Designing a minibinder against a putative restriction endonuclease domain

A methionine on one of the target's strands is the landmark of this site, flanked by an isoleucine and a proline, with a tyrosine and a short helix nearby. The target is a putative restriction endonuclease domain-containing protein from a Deltaproteobacteria bacterium, and the binder has 63 residues. All structures and outcomes here are computed, and none has been measured.

Target sequence: MNWEEACAAPSLLNLPYKIELNEWGTIMMSPVSLQHSYYAKEIGILLEEFLEGGFSLLEAAVETTKGTRVPDVAWFTREHWQKNKGNFAASTAPMICVEVLSPSNAWGEMEEKKALFFAAGAEEVWVCVPDGKMRFFTTNGEIKKSEIAPGFPLEIILD

Starting binder: SEVVESAEITLADGRVVPLDNDRFPGARFTLNDDGTVTIEAPDMTLIARQDGDLVLRRRADEQ

Modelled complex:
């Protein structure tokens, strides 16, 4: 199954899951909690507070070398959006891709997703761990704060 | 692993969402050893995962 077919599938509607595709076209369904949604929303708001010339999107699908993967939050420049807005998924990764981890996420799966987003063209990949602490990565490894948004908070407060 | 008649999602607030043949006509459901559910339908294959706030389980048998 390809991504456009998955988006049109009635059987996938109204489930408490984020869907992704792997390299074989298998639909991967990951649970989305209220806490996950809160962190994603807050990160999206903060991205727009610290950056200009674009906007944040939630669950914006990205074509990768190993299927269609969906960052929980992404920062799109206006130029990148204009190139992709007619598509079901972006053909290259947004500048910043953010993953909000749940306690059930395996670190090996997160390492794979980071590598896929970098290979698709992301400049930074961010990870929000379950306690709200932010981790920032480049192709050269983990960095202490974002180089793109150096004022971005190191922790998201769950209020 | 175990082939089951259907599965269900129990949410943290107690709501239950069925994963059954009404939603996936003609599907086979497998409860895997890692706690995921594989759904093999004629037109798609899916793997449903769980976390601490969202539990997958087999539904009770119906006669």
């Amino acid at each position: 199954m390809n991504w456009e077919e998955a988006c049109a599938a009635p059987s996938l509607l109204n489930l408490p899951y984020k869907i992704e595709l792997n390299e074989w076209g298998t639909i991967m369904m990951s649970p989305v909690s209220l806490q996950h949604s809160y962190y994603a929303k807050e990160i999206g708001i903060l991205l727009e507070e610290f950056l200009e010339g674009g906007f944040s999107l939630l669950e914006a699908a990205v074509e990768t070398t190993k299927g269609t993967r969906v960052p929980d939050v992404a920062w799109f420049t206006r130029e990148h959006w204009q190139k992709n807005k007619g598509n079901f998924a972006a053909s290259t990764a947004p500048m910043i891709c953010v993953e909000v981890l749940s306690p059930s996420n395996a670190w090996g799966e997160m390492e794979e997703k980071k590598a896929l987003f970098f290979a698709a063209g992301a400049e930074e990949v961010w990870v929000c761990v379950p306690d709200g602490k932010m981790r920032f990565f480049t192709t050269n490894g983990e960095i202490k704060k974002s180089e793109i948004a150096p004022g971005f908070p190191l922790e998201i407060i769950l209020d | 692993s175990e082939v089951v008649e259907s599965a269900e999602i129990t949410l943290a607030d107690g709501r239950v969402v069925p994963l059954d043949n009404d939603r996936f006509p003609g599907a086979r459901f497998t409860l895997n050893d890692d706690g995921t559910v594989t759904i093999e339908a004629p037109d798609m294959t899916l793997i449903a995962r769980q976390d601490g706030d969202l539990v997958l389980r087999r539904r009770a048998d119906e006669q």

In the starting model, the binder's fifth strand pairs with the target strand carrying Ile27 and Met29. Binder Arg49 forms a salt bridge with target Glu109, while binder Arg23 and Phe24 lie against the helix around target Ser11. Each mutant is compared with the working design, the best so far.

The first mutant changes methionine 44 to tyrosine and is predicted to bind more weakly. On the binder's fifth strand, Met44 rests against target Met1 and Ile27, whereas tyrosine reaches only Met1. A flexible chain probably fits here better than a rigid ring.

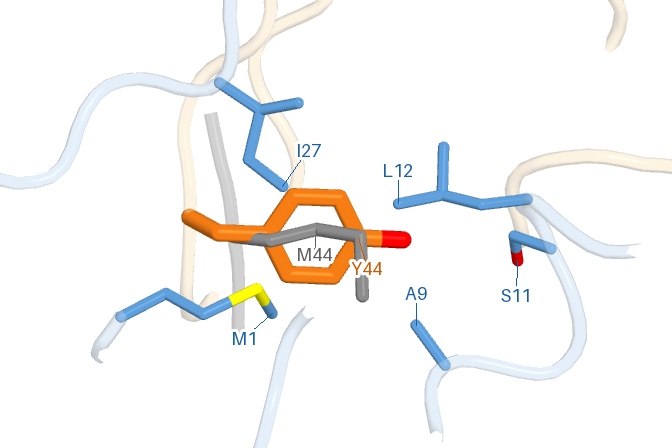
Methionine 44 to tyrosine near target Met1 and Ile27, with the old side chain in gray, the new one in orange and the target's residues in blue. In every panel, a dashed line is a polar contact in that particular model; the text follows the consensus of the predictions, so the two can differ.

Changing glutamine 50 to proline leaves predicted binding about the same. The backbone of this loop residue gives up a hydrogen bond to target Ser104, and proline only grazes Pro31 and Ser104, so that bond seems dispensable.

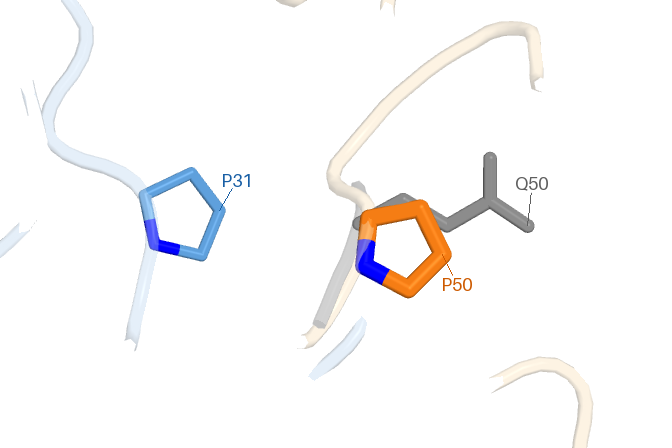
Glutamine 50 to proline beside target Pro31.

With isoleucine 47 to glycine, the binder is predicted to bind far more weakly. Ile47, in the pairing strand, covers target Thr26 and makes backbone hydrogen bonds with Ile27 and Met29. The mutant has no reliable modelled pose. Glycine removes the packing and favors strands much less than a branched residue does, which may undo the pairing.

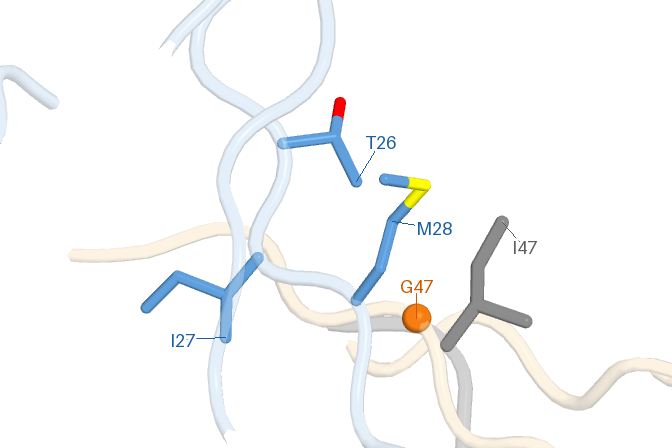
Isoleucine 47 to glycine by target Thr26, Ile27 and Met28.

The mutant with valine 55 to threonine is predicted to bind more tightly and becomes the working design. Neither residue, on the binder's sixth strand, keeps contact with the target. Threonine adds a hydroxyl to a similar shape, but the contacts do not explain the gain.

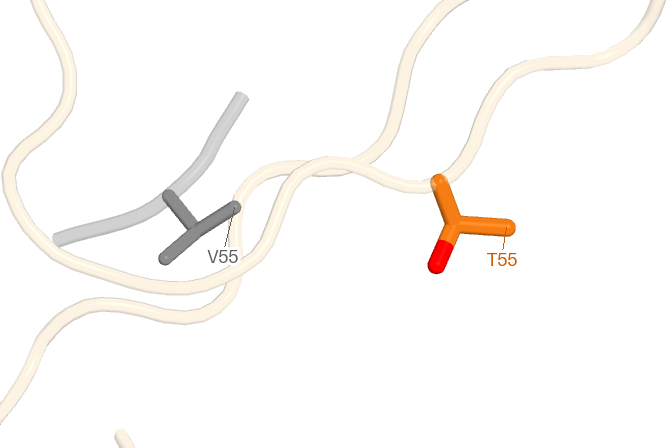
Valine 55 to threonine, with the old binder overlaid on the new pose and no target residue close enough to show.

Tighter binding is also predicted for threonine 30 to isoleucine together with glutamine 50 to asparagine, and both are carried forward. Position 30, on the third strand, has no lasting target contact before or after, and position 50 loses its faint touch on target Pro31 and Ser104. Binder Leu46 gains packing against target Leu12. The effect may be indirect, and neither substitution can be credited alone.

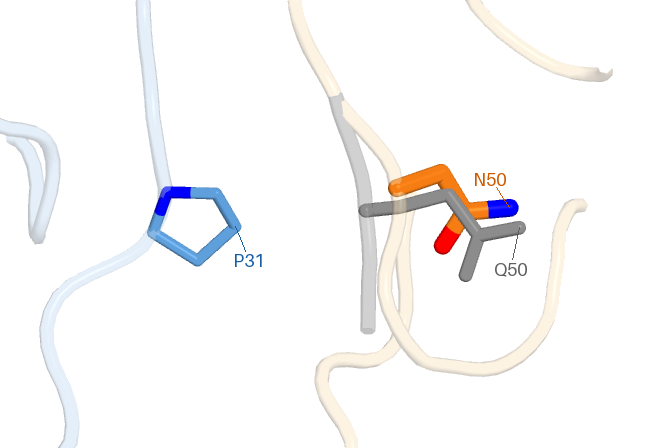
Glutamine 50 to asparagine near target Pro31.

Combining arginine 15 to isoleucine with arginine 23 to methionine gives much weaker predicted binding. Arg15, on the second strand, lies against target Pro16 and hydrogen-bonds to the Val32 backbone, while isoleucine just brushes Leu34. Loop residue Arg23 bonds to the backbone of target Ser11 and Leu13 and leans on Ser11 and Leu15; methionine keeps only the Leu15 contact. Neither new side chain can donate hydrogen bonds, a likely cause, though their shares cannot be separated.

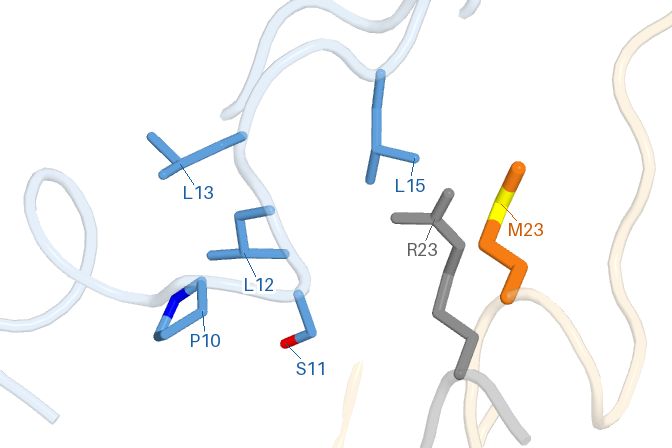
Arginine 23 to methionine beside target Ser11, Leu13 and Leu15.

Isoleucine 39 to valine makes no real difference to predicted binding. This fourth-strand position stays clear of the target. Binder Met44 replaces Leu46 against target Leu12, and binder Ala48 slips off target Met29, apparently at little cost.

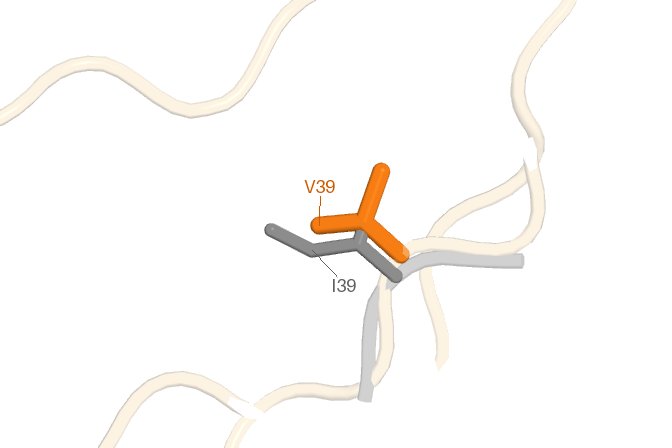
Isoleucine 39 to valine, with no target residue near enough to draw.

A mutant carrying aspartate 13 to glutamate and leucine 46 to methionine is expected to bind more weakly. Loop position 13 only skims target Ser33, and Val32 as well after the change. Met46 meets the same hydrophobic target residues as Leu46, namely Leu12, Ile27 and Met29, while binder Arg23 loses its packing on target Ser11. Branched leucine may fill this patch more snugly, but either substitution could be responsible.

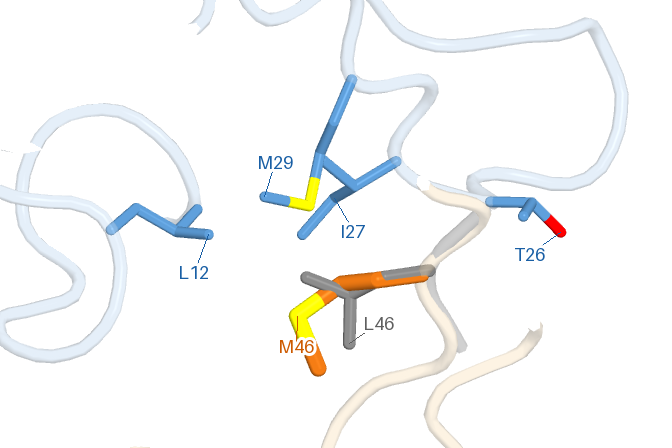
Leucine 46 to methionine among target Leu12, Ile27 and Met29.

After aspartate 43 to glycine, predicted binding is essentially unchanged. Both residues, in the loop before the pairing strand, make only glancing contact with target Met1. Binder Met44 and Ala48 lose their contacts with target Ile27 and Met29 respectively, so such losses need not matter by themselves.

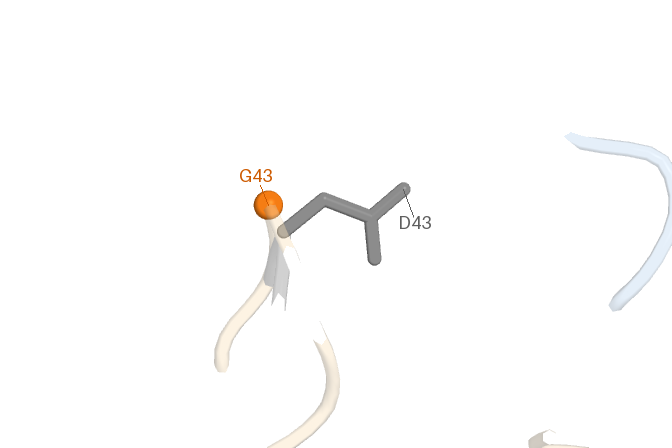
Aspartate 43 to glycine, with no target residue within drawing range.

Changing arginine 23 to tryptophan makes the binder much weaker in the prediction. Like methionine, tryptophan retains contact with target Leu15 but loses the hydrogen bonds to the Ser11 and Leu13 backbone. Binder Leu46 and Ala48 also lose some packing. This single substitution suggests that bulk cannot replace arginine's long reach and its hydrogen-bonding tip.

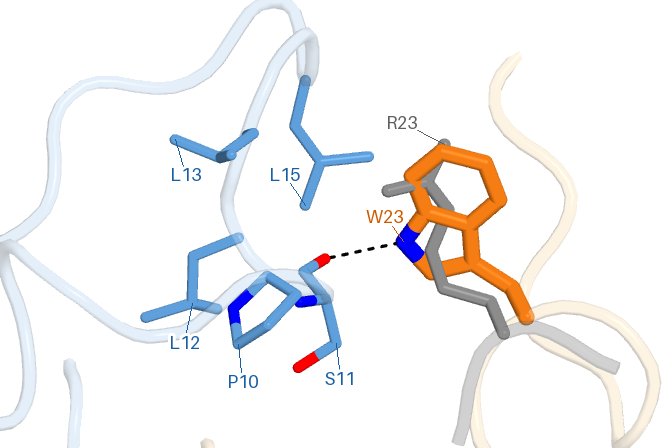
Arginine 23 to tryptophan beside target Ser11, Leu13 and Leu15.

With aspartate 43 to tyrosine, the model predicts weaker binding. Tyrosine scarcely meets target Met1, just like aspartate, and binder Ala48 leaves target Met29, as it does with the tolerated glycine. The contacts offer no explanation, though a large ring may suit this loop poorly.

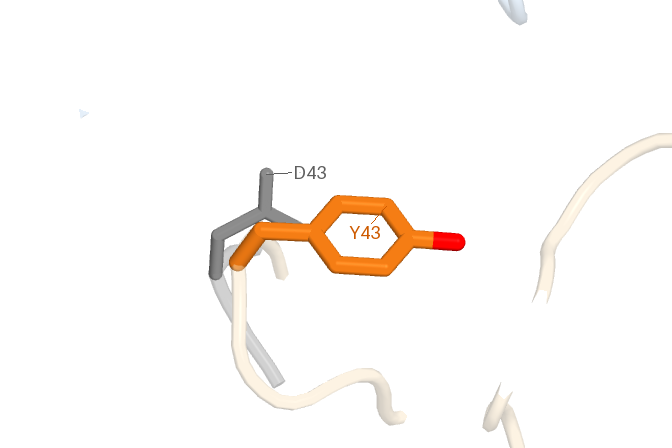
Aspartate 43 to tyrosine, with no target residue close enough to appear.

Isoleucine 9 to leucine, paired with isoleucine 39 to valine, is predicted to bind more weakly. Position 9, on the first strand, only brushes target Tyr17 in either form, and the shifts elsewhere match those of Val39 alone. Since that substitution is neutral by itself, suspicion falls on Leu9, perhaps because leucine favors strands less than isoleucine.

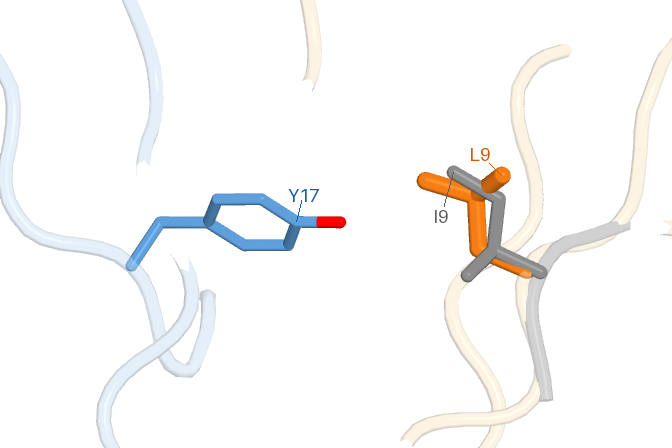
Isoleucine 9 to leucine near target Tyr17.

Predicted binding weakens for valine 17 to isoleucine plus aspartate 51 to threonine. On the second strand, Ile17 keeps valine's contacts with target Pro16 and Tyr17 and adds Pro31, while loop position 51 loses its hold on Pro31. Binder Arg49 loses both its Pro31 packing and its backbone hydrogen bond to target Tyr17. New hydrogen bonds to target Leu34 and Asn105 evidently do not compensate. Crowding around Pro31 is plausible, but neither substitution is tested alone.

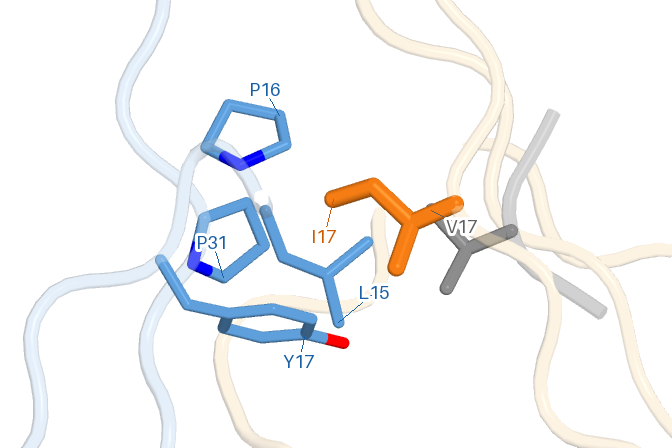
Valine 17 to isoleucine by target Pro16, Tyr17 and Pro31.

The mutant with phenylalanine 24 to leucine is predicted to bind far more weakly. This loop position still lies against target Ser11, yet binder Arg15 loses target Pro16 and Val32, and binder Leu11 loses target Pro31, despite some new packing elsewhere. The ring may help position the binder as a whole.

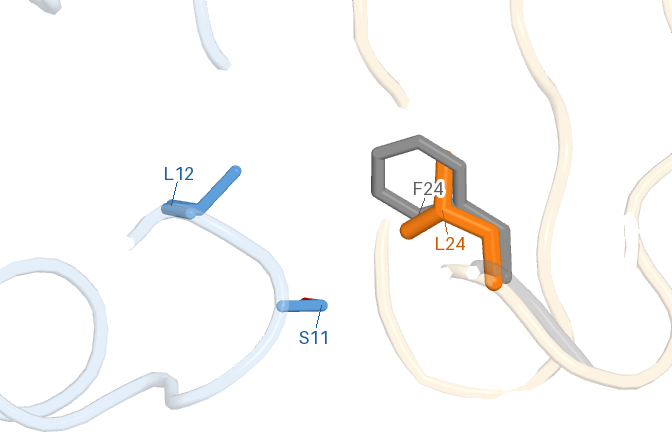
Phenylalanine 24 to leucine beside target Ser11 and Leu12.

Phenylalanine 24 to methionine with leucine 46 to phenylalanine brings a large drop in predicted binding. No dependable pose emerges to compare with the original contacts of Phe24 on target Ser11 and Leu46 on target Leu12, Ile27 and Met29. Losing the ring at 24, crowding the patch at 46, or both could be the cause.

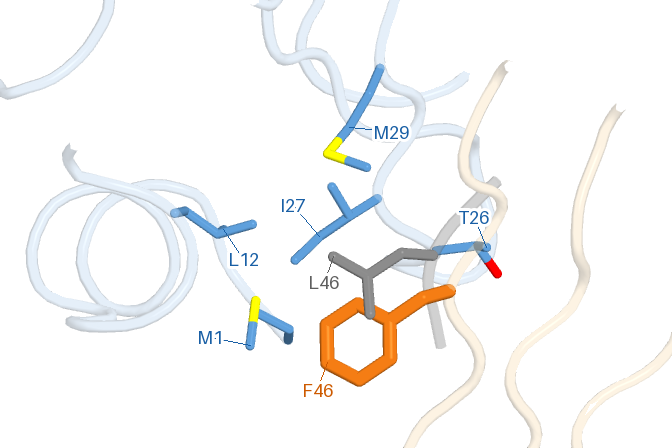
Leucine 46 to phenylalanine among target Leu12, Ile27 and Met29.

For phenylalanine 24 to isoleucine, the prediction is much weaker binding. Isoleucine hardly reaches target Ser11, and binder Leu11 and Arg15 lose the same contacts as with leucine here. The repetition suggests that hydrophobicity alone is insufficient and that the ring's size or shape matters.

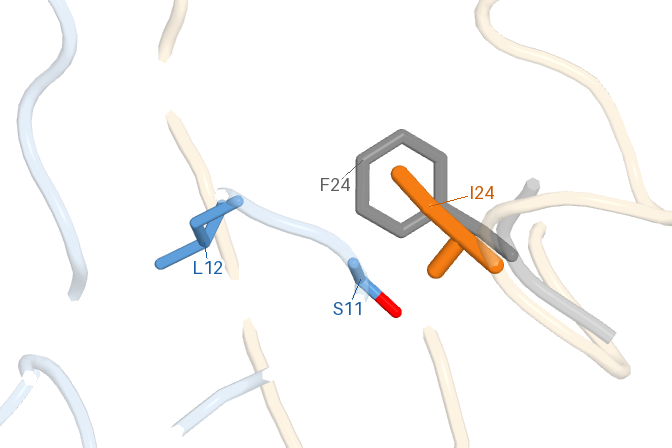
Phenylalanine 24 to isoleucine beside target Ser11 and Leu12.

The best design overall carries threonine 30 to isoleucine, glutamine 50 to asparagine and valine 55 to threonine. It is predicted to bind more tightly than the start, with a confidently modelled interface, although none of these residues steadily touches the target.

Final binder: SEVVESAEITLADGRVVPLDNDRFPGARFILNDDGTVTIEAPDMTLIARNDGDLTLRRRADEQ

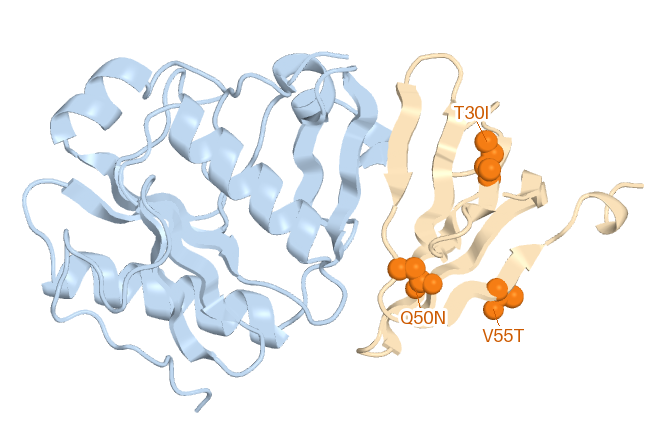
The final complex, with the target in pale blue, the binder in pale orange and the side chains that differ from the start as orange spheres.

For this target, the predictions favor a binder strand that pairs with target Ile27 and Met29, with branched Ile47 over target Thr26, Leu46 on the hydrophobic patch and flexible Met44 beside it. They favor arginine at binder position 23 to bond with the backbone of target Ser11 and Leu13, and phenylalanine at 24. Binder Leu11, Arg15, Val17, Arg49 and Asp51 cover the surface around target Pro16, Tyr17 and Pro31, with Arg49 also reaching Glu109, though none of them is tested alone. The models argue against glycine at 47, tyrosine at 43 or 44, and hydrophobic replacements for Arg23 or Phe24, leaving room for improvement mainly outside the direct contacts.